# Swaps in a minibinder against a Streptomyces phosphatase-domain protein

The target is a protein phosphatase 2C domain-containing protein from an unclassified Streptomyces.

Target sequence: MRTHATAQLIGDRSHQCDATATYTHNGVRAYVLADGIGSSDAIRDWTRTAVRRLARAAARLGDAEAGLRAVYNRYAAEPDRQDPFNRLPTACAVVAVHAPGKPLTIAWCGDARAYVLTASGTLLRLTEDHNLRRVFPPHGNRNRVTSWLGSELTDEQVEKEVGHPAIETAIRHPVRERLLLASDGAYEPLEDNGCRLSAYLTGTPTEAALDFTESAIAFAGGYADNATVLVADLPNA

Starting binder: MDITKEEALEKMKEIIENADEYTPEEAKKELFKYHPFFVFTFDEKDELLKRADDLKLKRLIQRVFNMVLFKDGDPNDNQ

The two are predicted to dock like this:
Amino acid sequence: MRTHATAQLIGDRSHQCDATATYTHNGVRAYVLADGIGSSDAIRDWTRTAVRRLARAAARLGDAEAGLRAVYNRYAAEPDRQDPFNRLPTACAVVAVHAPGKPLTIAWCGDARAYVLTASGTLLRLTEDHNLRRVFPPHGNRNRVTSWLGSELTDEQVEKEVGHPAIETAIRHPVRERLLLASDGAYEPLEDNGCRLSAYLTGTPTEAALDFTESAIAFAGGYADNATVLVADLPNA
Amino acid sequence: MDITKEEALEKMKEIIENADEYTPEEAKKELFKYHPFFVFTFDEKDELLKRADDLKLKRLIQRVFNMVLFKDGDPNDNQ
């Protein structure tokens, strides 16, 4: 039986610039989703590489924050990113790390989200979006993100301007729960239409991932974004 | 914020034209007061950049624009 699954639907975009990855190192598993900002071959390919780097780093370091920080800092140090007039690939990213008997750790930059579906059926959001909707509620533009993978800025620099650090983290003590990672193209159409996200998280991880993304595209109407989820049953993976 | 985009652009131009009255950090903070609330076109951003008289100030202004990224949209919706 599979303990995790990804579903990705391109929507009405020219490219699939969302990506997911998992990696296991000595019983520690990382789950990663990134939403590449843009729609091109370059963004797609970069984002696929970035999620693999994140998954390896996070699993090997045993912690979502440590993994995301390492990859974030490596991109931030690239010489070409130091020139504000250069346009280089970027993405919103969310990282989860879990091992049996250990807490679930989450780290993110951007508006890709992590949730857990508890045994009682409650869906808990573990992340808080890095966008202007959060910074200037309630009317701020949710499509303008305030942190992302590929930024050259430190936590201090970001926090000074927008009130949150570049990378934020969460920790949840282990219980038998279902992890959801979702891009905005997956969660926004459902939320905008008043749907309960938990209604789309039943069945096997594969069935849930397909139901969630297919429903998101159906509710999006015109101009559907890439819709991507990763669903994982913790902790016996 | 209760001002129009045109009023915000004029305030930003004024800050840029008087940049020597600010530290770089103060200028960045003053400019960022207006930038998040409006979607500026490419031409509007270019007009602000033209007001800067040196490359260091132009880079500061571009870094203010880069404090937020616009996720996928119409190619004509310049950030």

None of these binders has been made or assayed; all structures and binding effects are predictions.

## Step 1: Val39Tyr + Gln62Ile

What happens when the binder takes Val39Tyr in a loop and Gln62Ile in helix 4?

The pair ranks far lower than the starting design, which remains the reference, the design each step builds on. Binder Val39 only grazes target Asn141 and Arg144, while Gln62 rests against target Pro84 and Phe85. The variant has no reliable modelled placement. Tyrosine may be too bulky, or branched isoleucine may fit poorly, but their effects cannot be separated.

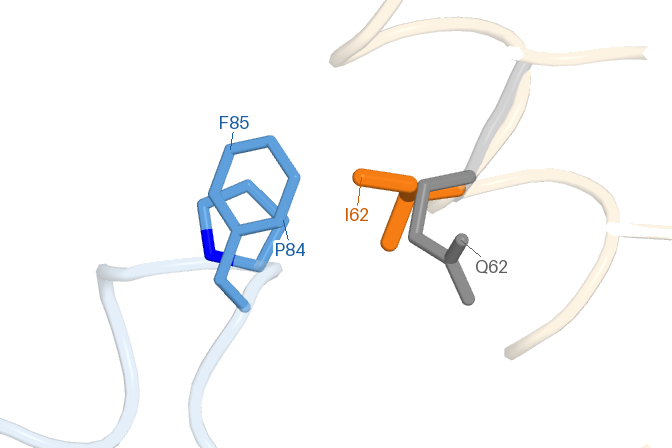
Gln62Ile is shown with the old side chain in gray, the new one in orange, and target Pro84 and Phe85 in blue. Each close-up shows one of several predicted models, with close polar atoms joined by dashes; some don't hold up in repeat predictions, and the text doesn't count them.

## Step 2: Arg63Met

How does the binder fare with Arg63Met in helix 4?

Predicted binding is sharply reduced. Binder Arg63 hydrogen-bonds to the backbone of target Gln82 and lies against Pro84. No dependable complex emerges with methionine, which offers a long side chain but neither the charge nor the hydrogen-bond donors. Those polar features may matter here.

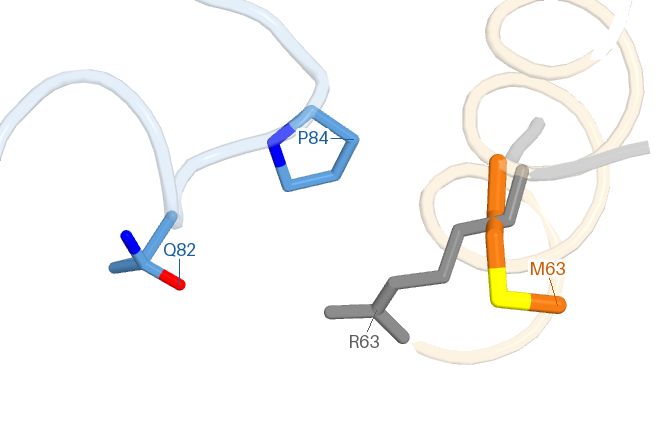
Arg63Met is shown beside target Gln82 and Pro84.

## Step 3: Pro36Lys + Gln62Val

What follows from Pro36Lys in binder helix 2 together with Gln62Val?

The calculation strongly disfavors the pair. Binder Pro36 sits on the nonpolar patch of target Leu132 and Phe136, where a charged lysine seems ill suited. Valine at 62 may fall short of target Pro84 and Phe85. Both readings are tentative, because the variant's position on the target is uncertain.

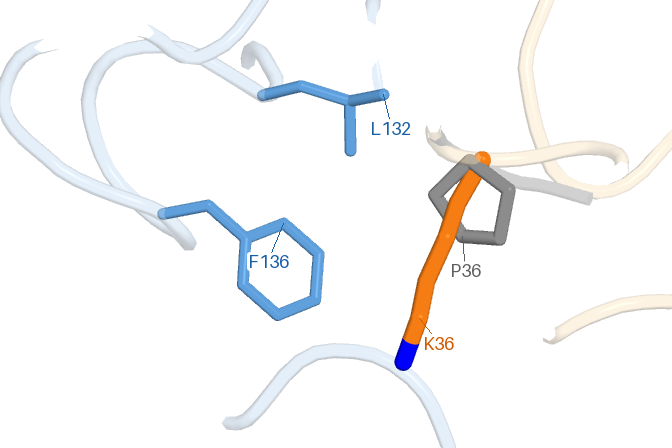
Pro36Lys appears with target Leu132 and Phe136.

## Step 4: Lys71Thr + Asp72Gly

What is the effect of Lys71Thr + Asp72Gly, in the binder loop after helix 4?

The modelled interaction gets much weaker. Binder Lys71 forms salt bridges with target Asp35, Asp111 and Asp184, while binder Asp72 pairs with target Arg13 and hydrogen-bonds to the Gly38 backbone. Threonine and glycine supply neither charge, which plausibly explains why no convincing bound arrangement is found.

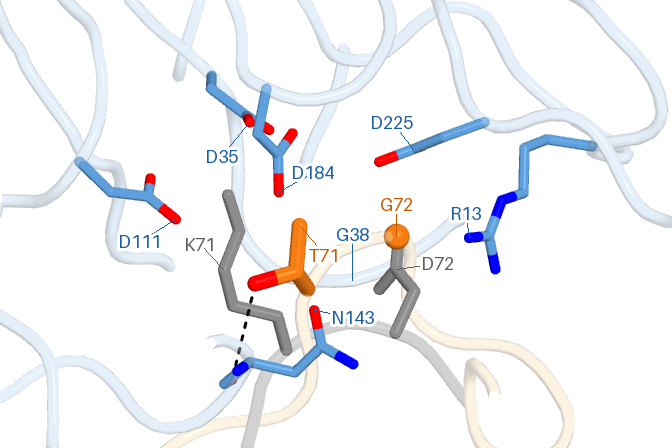
Lys71Thr + Asp72Gly is drawn among target Arg13, Asp35, Gly38, Asp111, Asn143, Asp184 and Asp225.

## Step 5: Pro36Arg + Leu69Phe

Where does a binder rank with Pro36Arg and the loop swap Leu69Phe?

It ranks far lower, so the starting design is still the reference. Binder Leu69 leans on target Thr90 and Trp148, and its backbone hydrogen-bonds to that of Val145. A rigid phenyl ring might crowd this site, and arginine again brings charge toward target Leu132 and Phe136. The variant cannot be placed reliably, and either swap could be responsible.

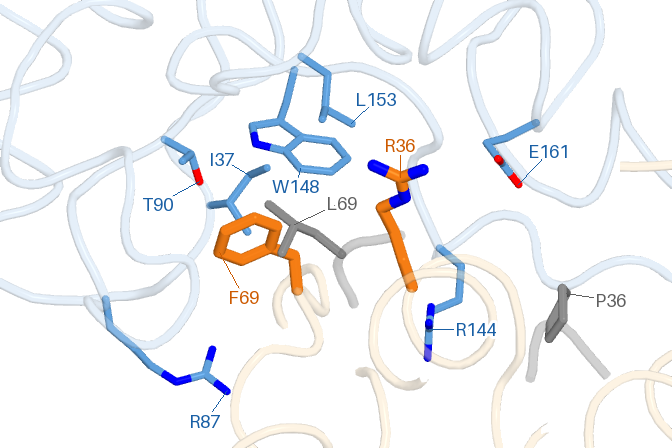
Pro36Arg + Leu69Phe is shown with target residues including Ile37, Thr90, Arg144 and Trp148.

## Step 6: Leu69Lys

What does Leu69Lys do by itself at that loop position?

Predicted binding is improved, and this design becomes the reference. Binder Lys69 keeps leucine's contacts with target Thr90 and Trp148 and the backbone bond to Val145, while binder Lys71 gains a contact with target Cys92. Lysine's flexible hydrocarbon stem can apparently stand in for leucine. It makes no new salt bridge, and the contacts only partly explain the gain.

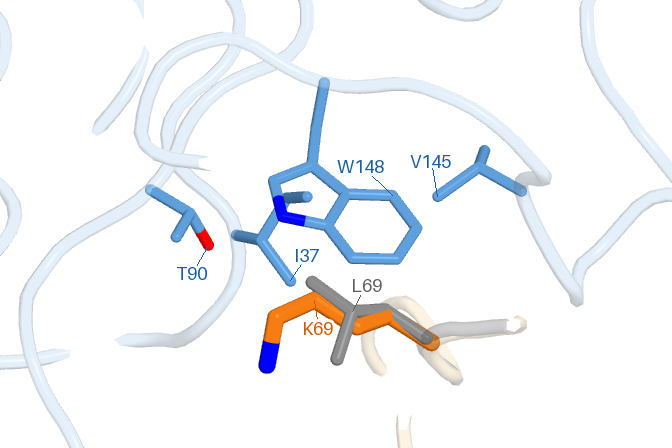
Leu69Lys is seen with target Ile37, Thr90, Val145 and Trp148.

## Step 7: Pro36Val + Arg63Lys

How does the calculation treat Pro36Val + Arg63Lys, in binder helices 2 and 4?

It favors the pair, and both swaps join the reference. Binder Val36 still covers target Leu132 and Phe136. Binder Lys63 stays against target Pro84 but lacks the Gln82 hydrogen bond and Glu152 salt bridge that arginine makes in the previous reference. Nearby, binder His35 gains a backbone hydrogen bond to target Arg144, and binder Phe37 loses touch with target Phe136.

Valine preserves nonpolar character, and lysine, unlike methionine, preserves positive charge. That may be why they fit, though neither can be credited alone.

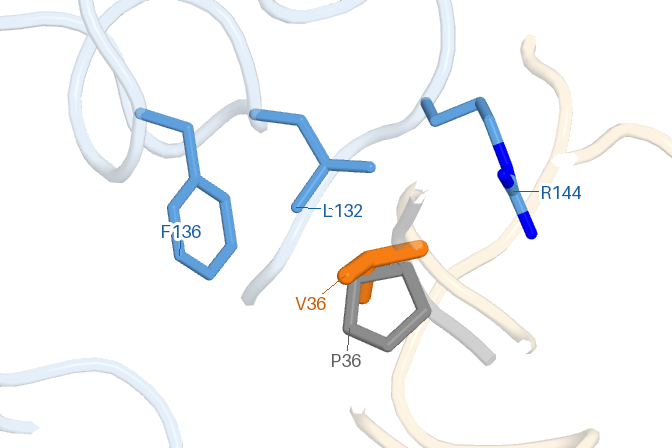
Pro36Val is shown with target Leu132, Phe136 and Arg144.

## Step 8: Lys45Arg

What comes of Lys45Arg in binder helix 3?

Predicted binding is essentially unchanged, and the reference keeps Lys45. Neither side chain makes lasting contact with the target, so exchanging one positive residue for another probably leaves the interface as it is.

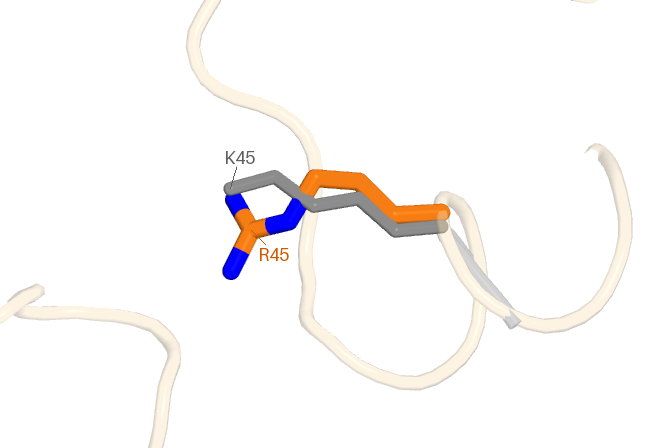
Lys45Arg is shown with no target residue near enough to draw.

## Step 9: His35Leu + Asp74Glu

How does the binder respond to His35Leu in helix 2 and Asp74Glu in its terminal loop?

The combination is computed to be strongly unfavorable and is dropped. Binder His35 holds target Arg144 through both backbone and side-chain hydrogen bonds, whereas Leu35 merely brushes it. Binder Val36 also loses its contact with target Leu132. Position 74 has no stable partner before or after, so losing histidine is the likelier cause.

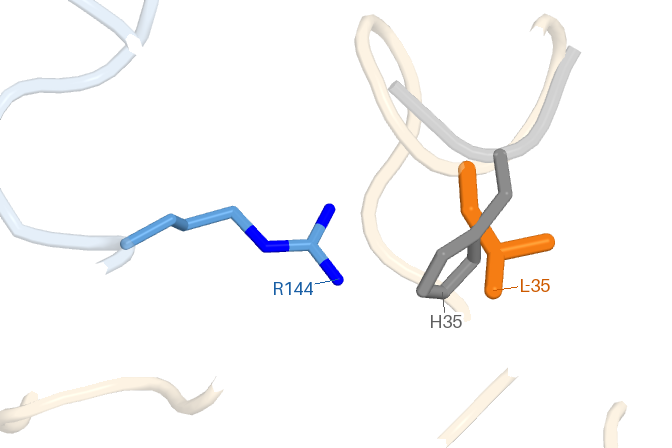
His35Leu appears beside target Arg144.

## Step 10: Val36Ala + Leu49Ala

What results from Val36Ala in binder helix 2 plus Leu49Ala in helix 3?

The modelled interaction becomes far weaker. In the reference, Val36 meets target Leu132 and Phe136, and Leu49 meets target Phe85. Alanine's lone methyl group probably leaves these nonpolar surfaces poorly covered. The variant yields no trustworthy complex, and each swap's share of the loss is unknown.

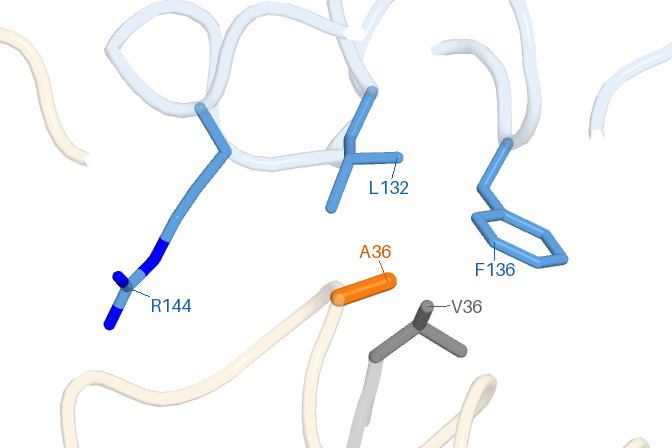
Val36Ala is drawn with target Leu132, Phe136 and Arg144.

## Step 11: Asn66Ile

How does Asn66Ile, in binder helix 4, compare with the reference?

It ranks much lower and is not kept. Binder Asn66 hydrogen-bonds to the backbone of target Pro84, which an isoleucine side chain cannot do. The calculation finds no secure placement for the variant, suggesting that this bond helps seat the helix against the target loop.

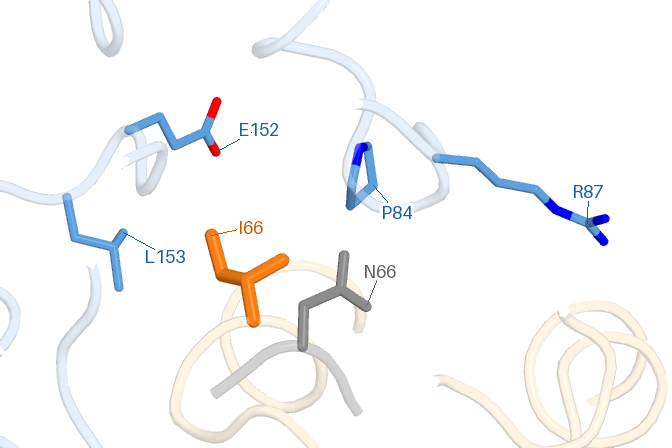
Asn66Ile is shown among target Pro84, Arg87, Glu152 and Leu153.

## Step 12: Glu21Lys + Asp74Glu

What happens when Asp74Glu is paired with Glu21Lys in binder helix 1?

The pair is computed to be favorable and enters the reference. Neither position touches the target consistently, before or after, so direct contacts do not explain the result. The added positive charge could act at a distance, but that is conjecture. The presence of Glu74 in a favored design also supports His35Leu as the main problem in step 9.

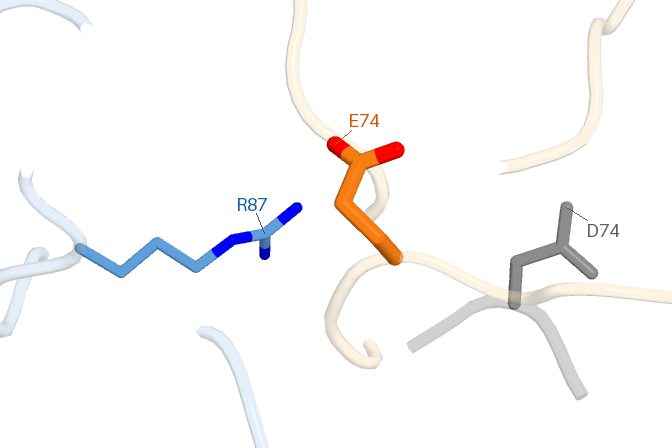
Asp74Glu is shown near target Arg87, with the old binder overlaid on the new pose.

## Step 13: Met67Leu + Phe70Tyr

What is the effect of Met67Leu in binder helix 4 with Phe70Tyr in the following loop?

The design ranks about level with the reference, which stays in place. Binder Leu67 keeps methionine's contact with target Glu161 but loses the one with Leu153. Tyr70 lies against target Arg144 as phenylalanine does, and binder Val36 gains a backbone hydrogen bond to that arginine. Small gains and losses may cancel.

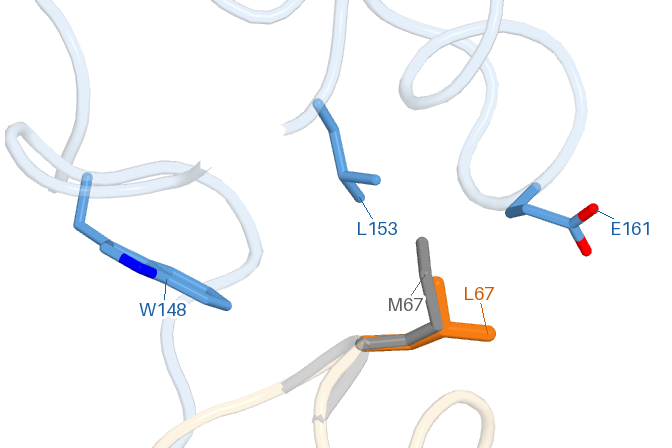
Met67Leu appears with target Trp148, Leu153 and Glu161.

## Step 14: Lys71Leu + Asp72Asn

How does the binder's terminal loop fare with Lys71Leu + Asp72Asn?

Predicted binding is greatly reduced, and the reference stands. There, binder Lys71 forms salt bridges with target Asp111 and Asp184, and binder Asp72 with target Arg13. The variant has no well-defined bound position. Leucine and asparagine retain more bulk than the swaps in step 4, so the shared loss points to charge at one or both sites.

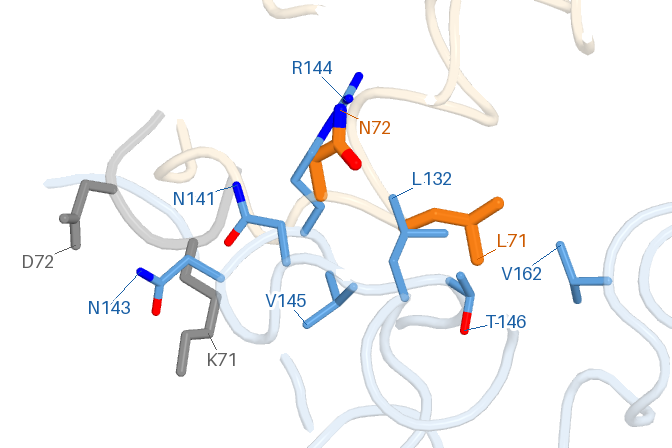
Lys71Leu + Asp72Asn is overlaid on the earlier design's pose, with target residues including Asn141, Asn143, Arg144 and Val145.

## Step 15: Lys58Arg + Val68Gln

What follows from Lys58Arg in binder helix 4 and Val68Gln just beyond it?

The calculation heavily disfavors them, and neither is kept. Either residue at 58 only skims target Phe85. Binder Val68 touches target Leu132 and Arg144, but Gln68 retains only Arg144. Binder His35 also loses a hydrogen bond to that arginine, and binder Lys28 its packing against target Glu161, although binder Phe70 gains contact with target Asn143. A polar amide beside Leu132 is the more plausible cause.

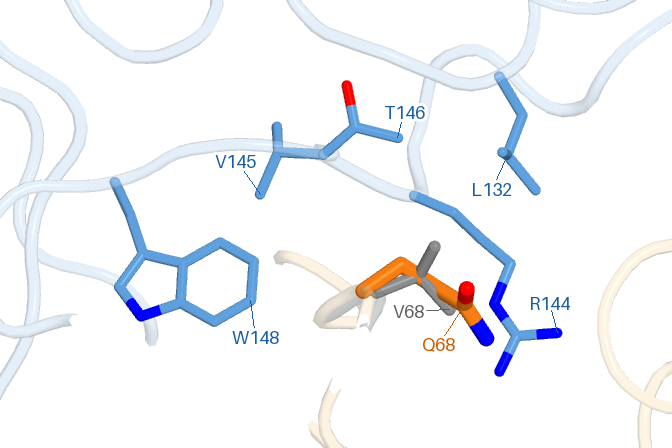
Val68Gln is shown with target Leu132, Arg144, Val145, Thr146 and Trp148.

## Glu21Lys + Pro36Val + Arg63Lys + Leu69Lys + Asp74Glu

The best design is the reference from step 12, which carries these swaps. It ranks far higher than the starting binder, and its interface is predicted with confidence.

Final binder: MDITKEEALEKMKEIIENADKYTPEEAKKELFKYHVFFVFTFDEKDELLKRADDLKLKRLIQKVFNMVKFKDGEPNDNQ

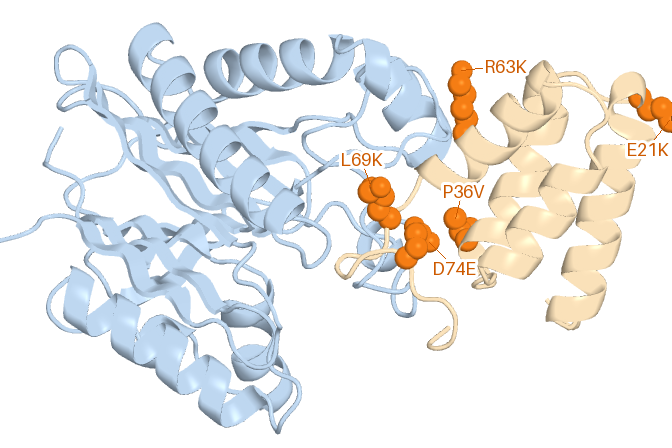
The whole final complex shows the target in pale blue and the binder in pale orange, with side chains that differ from the start as orange spheres.

## What this target wants from a binder

The predictions favor a charged binder loop, with Lys71 facing target Asp111 and Asp184, and Asp72 facing target Arg13. At binder position 69, lysine is preferred over leucine against target Ile37, Thr90 and Trp148.

They also favor compact nonpolar residues at target Leu132, supplied by binder Val68 and by Val36, which reaches target Phe136 as well. Binder His35 provides hydrogen bonds to target Arg144. Along the target loop from Gln82 to Phe85, the favored binder offers nonpolar Leu49, polar Gln62, positive residues at 59 and 63, and a hydrogen bond from Asn66.

The clearest swaps to avoid are Arg63Met and Asn66Ile, each disfavored alone. Paired swaps argue, less directly, against neutralizing 71 and 72, charged residues at 36, alanine at 36 and 49, isoleucine or valine at 62, leucine at 35 and glutamine at 68. The conservative swaps tried at 45, 67 and 70 leave predicted binding about the same.